The starting design was an 88-residue minibinder set against an archaeal DUF424 family protein, holding on with two helices and the long loop between them.

Target sequence: MISVQFHENVVSLCDSELIGKTFEEGKHFLVVSEIFYRGEEMNKKKVIEVLKNAISINLVGKKTIAIALEEGFIQKKDIIHIQGVPHVQIYAF

Starting binder: QIRAYAALYDPEFIKELAKEIKKGGERFTPPASVYSGEDMILLFALFVYLIGKMSLEEAKQKVLKEAGEEDKEAVEYFFEKLKEALSQ

Computed backbone of the complex, before any changes:
């Protein structure tokens, strides 16, 4: 399942099993905090609907990012990896 | 863990943001430099949103109101560096 949380100016979408973990590689850190990432559990269909309406997004995890990539919301060049965990951040003006 | 500021101090991050602002882009994708921390994400997302809607100075003041006391120096630093990058 994918956890979706709505913040004022960004929507976070995260593979639910990653919540609470920290990933570190070199000088880079990804903290998958419950406060930021835990929200409503959604299936693929709902996730696509959320992404269609989102302005700024913060994505964590292989399942979440595969959906966003397949559906054309992100490109491979947007993806960074920390200990094999894919992460995308897109901020809109 | 206070890693929220690592990206804000990254000269490449500031340079790329300034470049996107100058070209009138609609979206900013941070460079390969990695950052973490939910408070930084929220403050930065707010800042990017606001600079599309108001003057840089107005956006700074609104972000400072949302920032915790411990974050205010980082916000000031980021603003000053971004302002410098925009003037080049």
């Amino acid at each position: 399942m994918i956890s979706v949380q709505f913040h004022e100016n960004v929507v976070s979408l995260c593979d639910s099993e990653l919540i609470g973990k920290t990933f570190e590689e070199g000088k880079h850190f990804l903290v998958v905090s419950e406060i930021f990432y835990r929200g409503e559990e959604m299936n693929k269909k709902k996730v696509i609907e959320v992404l269609k309406n989102a302005i700024s997004i913060n994505l964590v995890g292989k399942k979440t990012i595969a959906i966003a990539l397949e559906e054309g919301f992100i490109q491979k060049k947007d993806i960074i990896h920390i200990q094999g965990v894919p992460h995308v951040q897109i901020y809109a003006f | 863990q206070i890693r929220a500021y690592a990206a804000l101090y990254d000269p490449e991050f500031i340079k790329e943001l300034a470049k996107e602002i100058k070209k009138g882009g609609e979206r900013f994708t941070p460079p390969a430099s990695v950052y973490s921390g939910e408070d930084m994400i929220l403050l930065f997302a707010l800042f990017v949103y606001l600079i599309g809607k108001m003057s840089l100075e107005e956006a700074k003041q609104k972000v400072l109101k949302e920032a915790g006391e411990e974050d205010k120096e980082a916000v000031e630093y980021f603003f000053e560096k971004l302002k410098e990058a925009l003037s080049q």

The binder's loop ran alongside the target's C-terminal end, where binder Glu26 and Phe28 made backbone hydrogen bonds to target Phe93 and Tyr91. Leu17, Glu20 and Ile21 of the binder's first helix gathered around that same Phe93, while its second helix stretched from target Phe36, past Val10 and Tyr91, to Phe93. All structures and effects described here are model predictions, untested at the bench.

Each mutant was built on the best binder so far, called the parent sequence. The first was Glu26Lys + Phe44Ile. Binder Glu26 held the backbone of target Phe93, and binder Phe44 rested against target Tyr91. In the model, the pair seemed to help binding, and it became the parent sequence. Both new residues kept the old contacts, so the contacts did not explain the gain, and neither mutation could be credited alone.

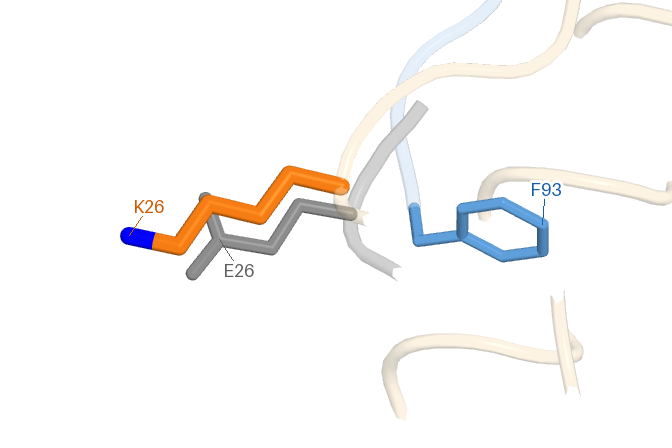
Glu26Lys beside target Phe93, with the old side chain in gray, the new one in orange and the target in blue. Dashes in these pictures mark polar contacts in a single prediction; the text counts only contacts that most of the models share.

Gly25Leu + Ile41Val changed a loop glycine that grazed target Phe93 and a helical isoleucine lying against target Phe36, Asn58 and Tyr91. The mutant was predicted to bind the target far more weakly and was dropped. No reliable bound arrangement emerged. Shortening the isoleucine may have loosened the packing, or the loop may have had trouble accommodating leucine.

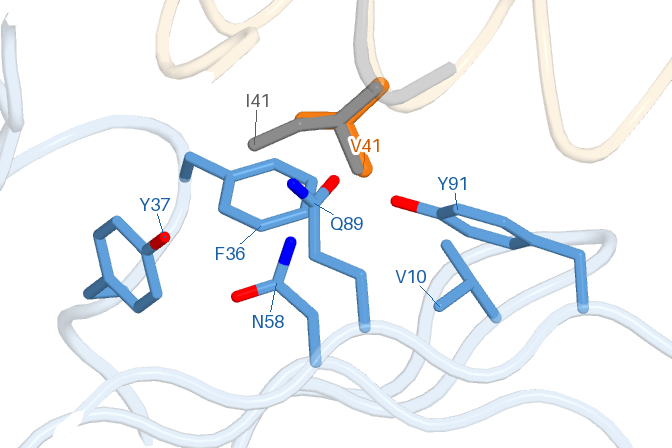
Ile41Val among target residues including Phe36, Asn58 and Tyr91.

In Arg27Asn + Ile44Val, the outgoing arginine had leaned on target Ile90 and the isoleucine on target Tyr91. The mutations sharply weakened predicted binding, so the parent sequence stayed. The binder could not be placed with confidence. Both replacements were shorter and perhaps no longer reached their partners.

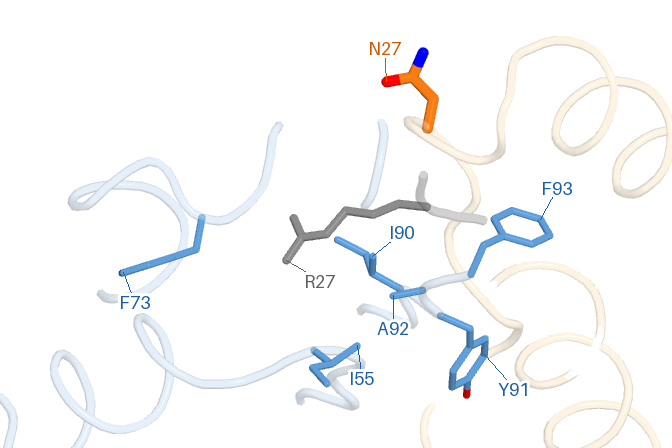
Arg27Asn, overlaid on the parent's pose, near target Phe73, Ile90 and Ala92.

Glu20Phe + Phe28Met + Glu38Gly altered two residues touching target Phe93, along with binder Glu38, which lay against target Phe36. According to the model, binding fell far below that of the parent sequence, and the mutant was discarded without a trustworthy pose. Losing the loop's aromatic ring was one plausible cause, and putting a flexible glycine into a helix was another.

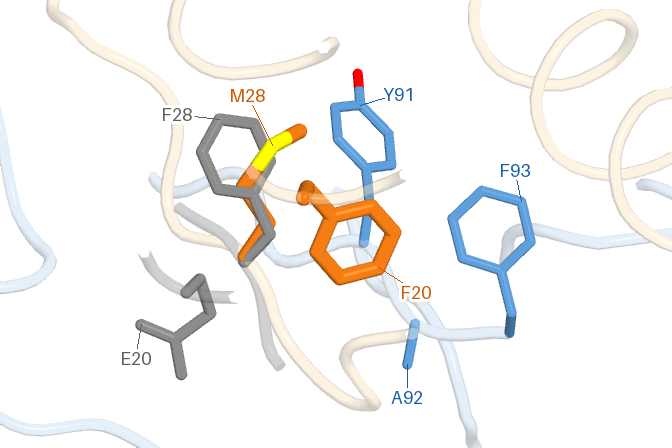
Phe28Met and Glu20Phe with target Tyr91, Ala92 and Phe93.

Next came Pro30Ala + Ala45Leu + Leu46Gln. The proline had sat against target Gln89 and Tyr91, the alanine against target Asn9, Val10 and Tyr91, and the leucine just within reach of target Asn9. The set seemed to hurt modelled binding and was not kept. Yet binder Ala30 gained a backbone hydrogen bond to target Gln89, and binder Gln46 a hydrogen bond to target Asn9. Binder Ile41, meanwhile, lost touch with target Tyr91, so the bulkier residue at position 45 may have disturbed the seating of the helix.

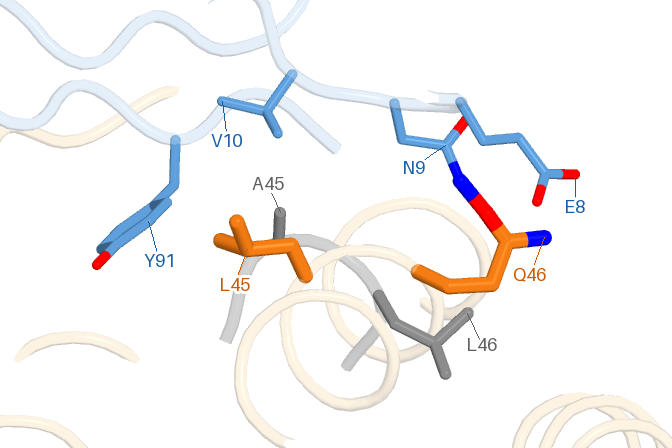
Ala45Leu and Leu46Gln facing target Glu8, Asn9, Val10 and Tyr91.

Lys26Arg + Glu38Pro + Val48Leu replaced the lysine paired with the backbone of target Phe93, the glutamate on target Phe36, and a valine covering target Tyr91, Ala92 and Phe93. Computed binding to the target weakened greatly, and the parent sequence stood. There was no dependable complex to inspect. Proline could have distorted the second helix near its start, or leucine could have crowded the target's tail.

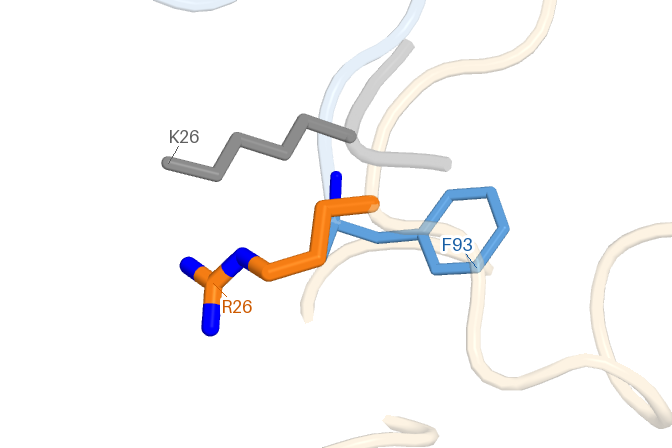
Lys26Arg next to target Phe93.

In Phe28Leu + Ser33Thr, the original phenylalanine bonded to the backbone of target Tyr91 and touched target Phe93, while the serine met target Lys27. The pair weakened predicted binding and was set aside. Binder Leu28 kept the backbone bond but lost the contact with target Phe93, and binder Thr33 only brushed target Gln89. This suggested that an aromatic ring suited position 28 better than a smaller aliphatic group, though the threonine may have shared the blame.

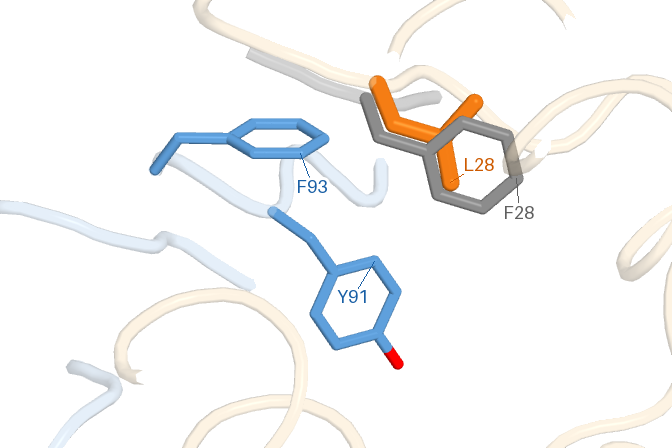
Phe28Leu with target Tyr91 and Phe93.

Glu20Val + Pro30Gly + Leu42Arg involved the glutamate on target Phe93, the proline on target Gln89 and Tyr91, and a leucine nestled against target His7 and Phe36. Modelled binding moved down from the parent sequence, which was retained. The valine still reached target Phe93, but binder Leu17 and Phe28 no longer did, and the glycine and arginine hardly met the target. A looser loop and a charge aimed at a largely nonpolar patch were both likely costs.

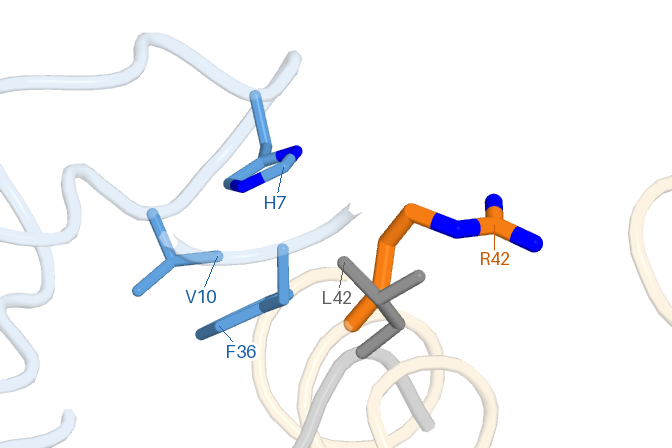
Leu42Arg near target His7, Val10 and Phe36.

Ser36Asn changed a single loop residue whose backbone was hydrogen-bonded to that of target Phe29. It seemed to help binding in the prediction and joined the parent sequence. The asparagine also bonded to the backbone of target Phe29 and added packing against target Leu30. Its longer amide side chain probably let it combine a polar contact with a closer fit to this strand.

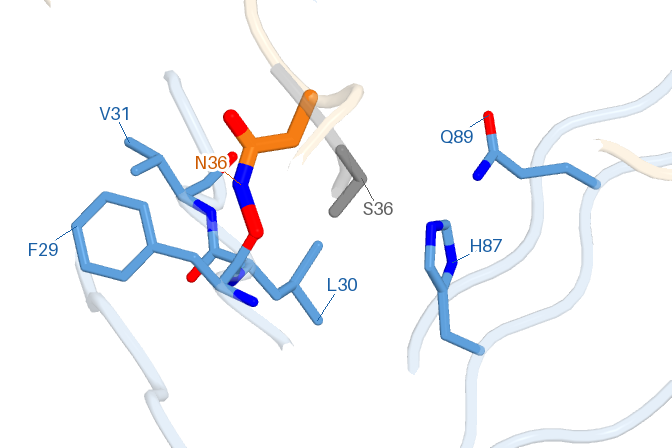
Ser36Asn alongside target Phe29, Leu30 and Val31.

Ser33Gly removed a side chain that only skimmed target Lys27 and His28. The mutation was predicted to weaken binding to the target and was left behind. The glycine's backbone formed a hydrogen bond to target His28, and binder Tyr35 settled onto target His28 and Phe29, but binder Thr29 lost its bond to the backbone of target Gln89. Extra loop flexibility may have cost more than the new contacts returned.

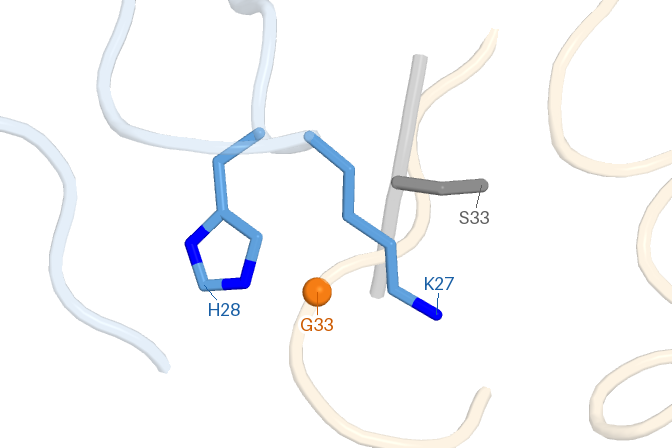
Ser33Gly beside target Lys27 and His28.

Leu42Ala trimmed the leucine lying against target His7 and Phe36. It weakened computed binding, so the leucine stayed. Alanine lost both contacts and merely grazed target Asn9 and Val10, while binder Glu66 ended up near the like-charged target Glu8. As a lone mutation, it gave good reason to think this patch needed a sizeable hydrophobic side chain.

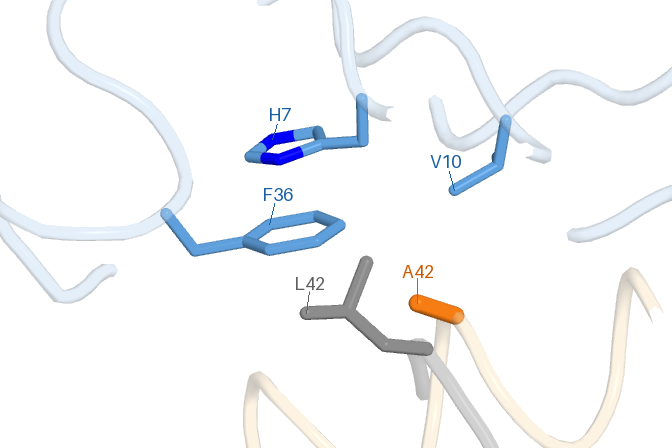
Leu42Ala with target His7, Val10 and Phe36.

Ile2Pro fell near the binder's N-terminus, where the isoleucine had no lasting contact with the target. By the model's estimate, binding moved neither clearly up nor down, and the parent sequence was unchanged. Proline made no steady contact either. A salt bridge between binder Arg27 and target Asp78 disappeared, with no evident penalty.

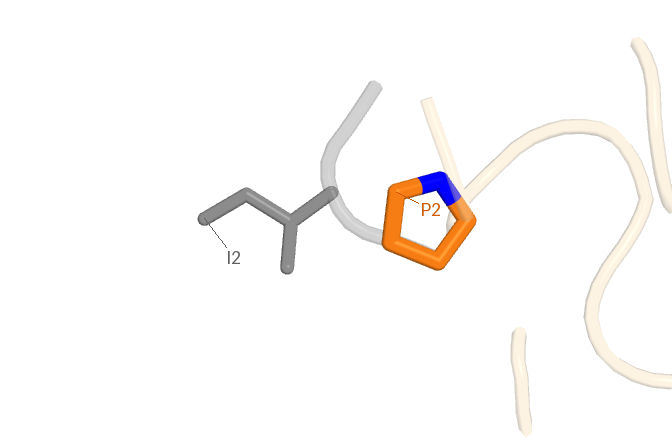
Ile2Pro, with the old binder overlaid on the new pose and no target residue close enough to draw.

In Glu20Phe + Lys26Ala + Tyr35Arg, the glutamate had touched target Phe93, the lysine had bonded to its backbone, and the tyrosine had brushed target Gln89. The combination seemed to hurt predicted binding badly and was rejected. Binder Phe20 contacted target Phe93 and binder Arg35 met target Phe29, but position 26 lost its backbone bond. Binder Leu17, Ile21 and Phe28 also came away from target Phe93, so the new ring may have displaced the residues that had cradled it.

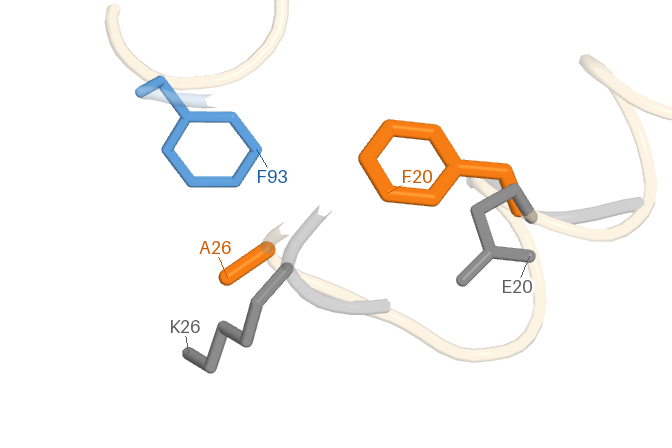
Lys26Ala and Glu20Phe around target Phe93.

Phe28Ser + Leu42Asn + Lys53Ala exchanged the ring on target Phe93, the leucine on target His7 and Phe36, and a lysine at the fringe of target Phe93. Binding to the target was predicted to be far weaker, and the mutant went no further. No convincing pose was found. Two hydrophobic contact residues had become small and polar, probably leaving the target's aromatic surfaces without partners.

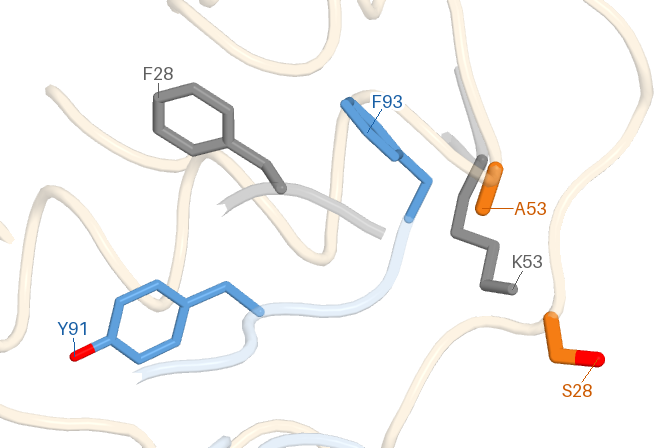
Phe28Ser and Lys53Ala, overlaid on the parent's pose, with target Tyr91 and Phe93.

Phe28Asp + Ala45Ile changed the same phenylalanine, plus the alanine tucked against target Asn9, Val10 and Tyr91. The pair severely weakened modelled binding and was dropped. The binder's placement was too uncertain to read contacts from. Aspartate would be costly to bury beside aromatic rings, and a branched isoleucine may not have fitted the alanine's space.

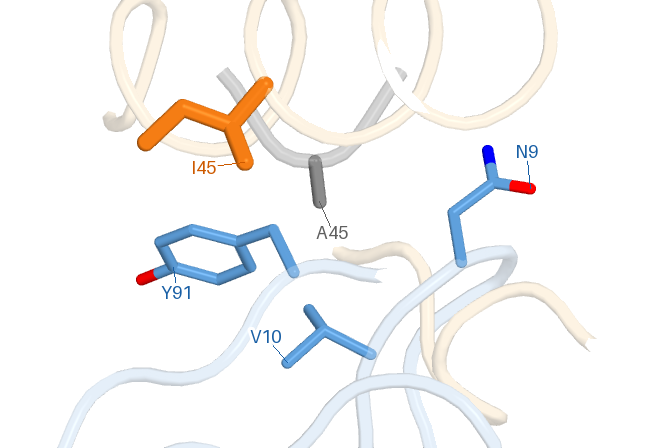
Ala45Ile, overlaid on the parent's pose, facing target Asn9, Val10 and Tyr91.

In Gly25Ser + Thr29Val + Tyr49Ala, the threonine had hydrogen-bonded to the backbone of target Gln89. The glycine lightly touched target Phe93, as the tyrosine did target Asn9, Ala92 and Phe93. In the model, binding moved upward, and all three mutations entered the parent sequence. Binder Val29 traded the hydrogen bond for packing against target Asp78, binder Phe28 gained packing against target Tyr91, and the other two sites stayed peripheral. Valine's preference for an extended backbone may have suited this stretch, although its effect was not isolated.

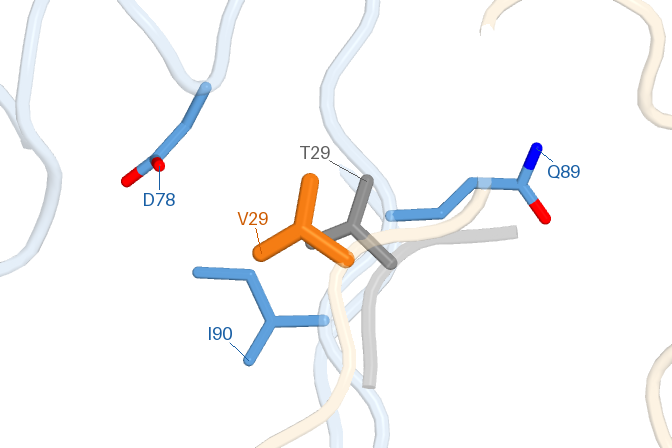
Thr29Val with target Asp78, Gln89 and Ile90.

Ile2Pro + Val48Ala + Ile51Val revisited the isoleucine with no steady target contact, and shortened a valine on target Tyr91, Ala92 and Phe93 and an isoleucine on target Phe93. The set improved predicted binding and was carried forward. Binder Ala48 still met both target rings, and binder Val51 still met target Phe93. Since Ile2Pro alone had made little difference, the smaller side chains were the likelier cause, perhaps by giving the target's tail more room.

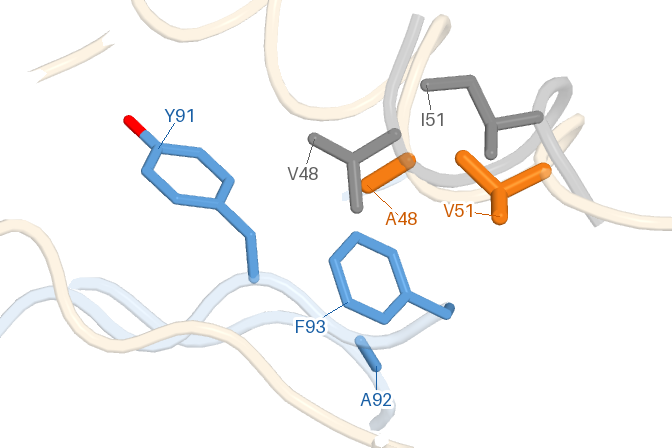
Val48Ala and Ile51Val beside target Tyr91, Ala92 and Phe93.

Arg27Lys swapped one positive residue for another. The arginine lay against target Ile90 and formed a salt bridge with target Asp78, close to the like-charged target Lys77. The swap greatly weakened predicted binding to the target, so arginine was retained. Lysine touched target Ile90 and Ala92 but made no salt bridge, and the binder shifted, separating its Glu20, Val29 and Glu38 from target Phe93, Asp78 and Phe36, respectively. The bridge had vanished harmlessly in the lone Ile2Pro mutant, so arginine's reach and flat guanidinium group may have mattered beyond charge pairing.

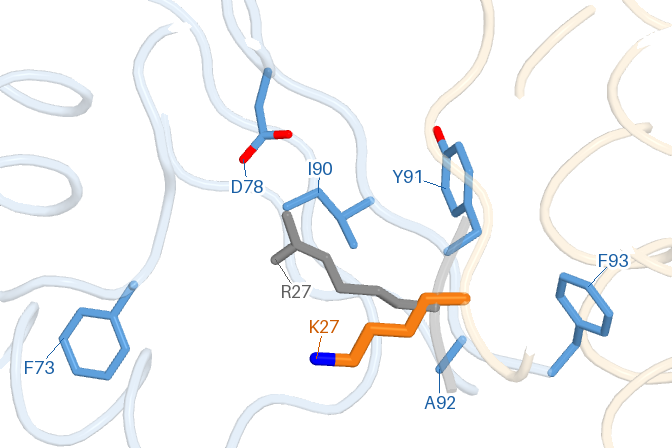
Arg27Lys among target residues including Phe73, Asp78, Ile90 and Ala92.

The best design overall was therefore the one carrying Ile2Pro + Gly25Ser + Glu26Lys + Thr29Val + Ser36Asn + Phe44Ile + Val48Ala + Tyr49Ala + Ile51Val. It had a confidently modelled interface and was predicted to bind far better than the starting design.

Final binder: QPRAYAALYDPEFIKELAKEIKKGSKRFVPPASVYNGEDMILLIALFAALVGKMSLEEAKQKVLKEAGEEDKEAVEYFFEKLKEALSQ

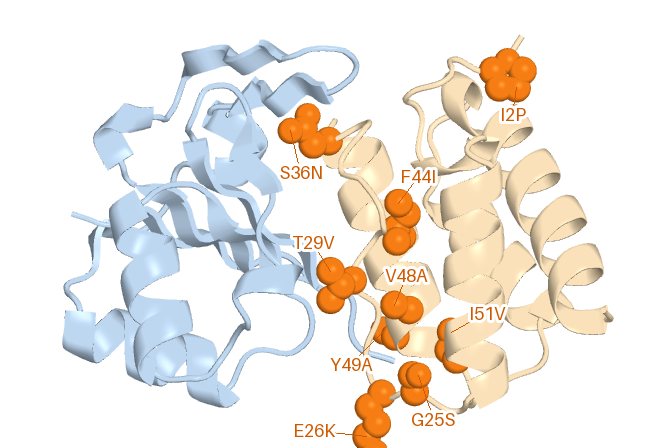
The whole final complex, with the target in pale blue, the binder in pale orange and side chains that differ from the start as orange spheres.

Taken together, the predictions favored a binder that paired with the backbone of the target's tail and enclosed its aromatic rings. Binder positions 26 and 28 supplied the backbone bonds, while binder Leu17, Glu20, Ile21 and Phe28 surrounded target Phe93. The binder's loop did best with arginine at 27, phenylalanine at 28, valine at 29, proline at 30 and asparagine at 36, which in the final complex touched target Leu30 and bonded to the backbone of target Val31. Along the binder's second helix and just beyond, the predictions favored substantial aliphatic residues at 41 and 42 against target Phe36, isoleucine at 44 against target Tyr91, and small nonpolar residues at 45, 48 and 51.

They argued against replacing binder Arg27 even with lysine, shrinking position 42, making 28 or 42 polar, adding bulk at 45 or 48, and introducing glycine at 30 or 33. Those preferences were firmest at binder positions 27, 33, 36 and 42, where single mutations tested them. The rest were inferred from mutations made together.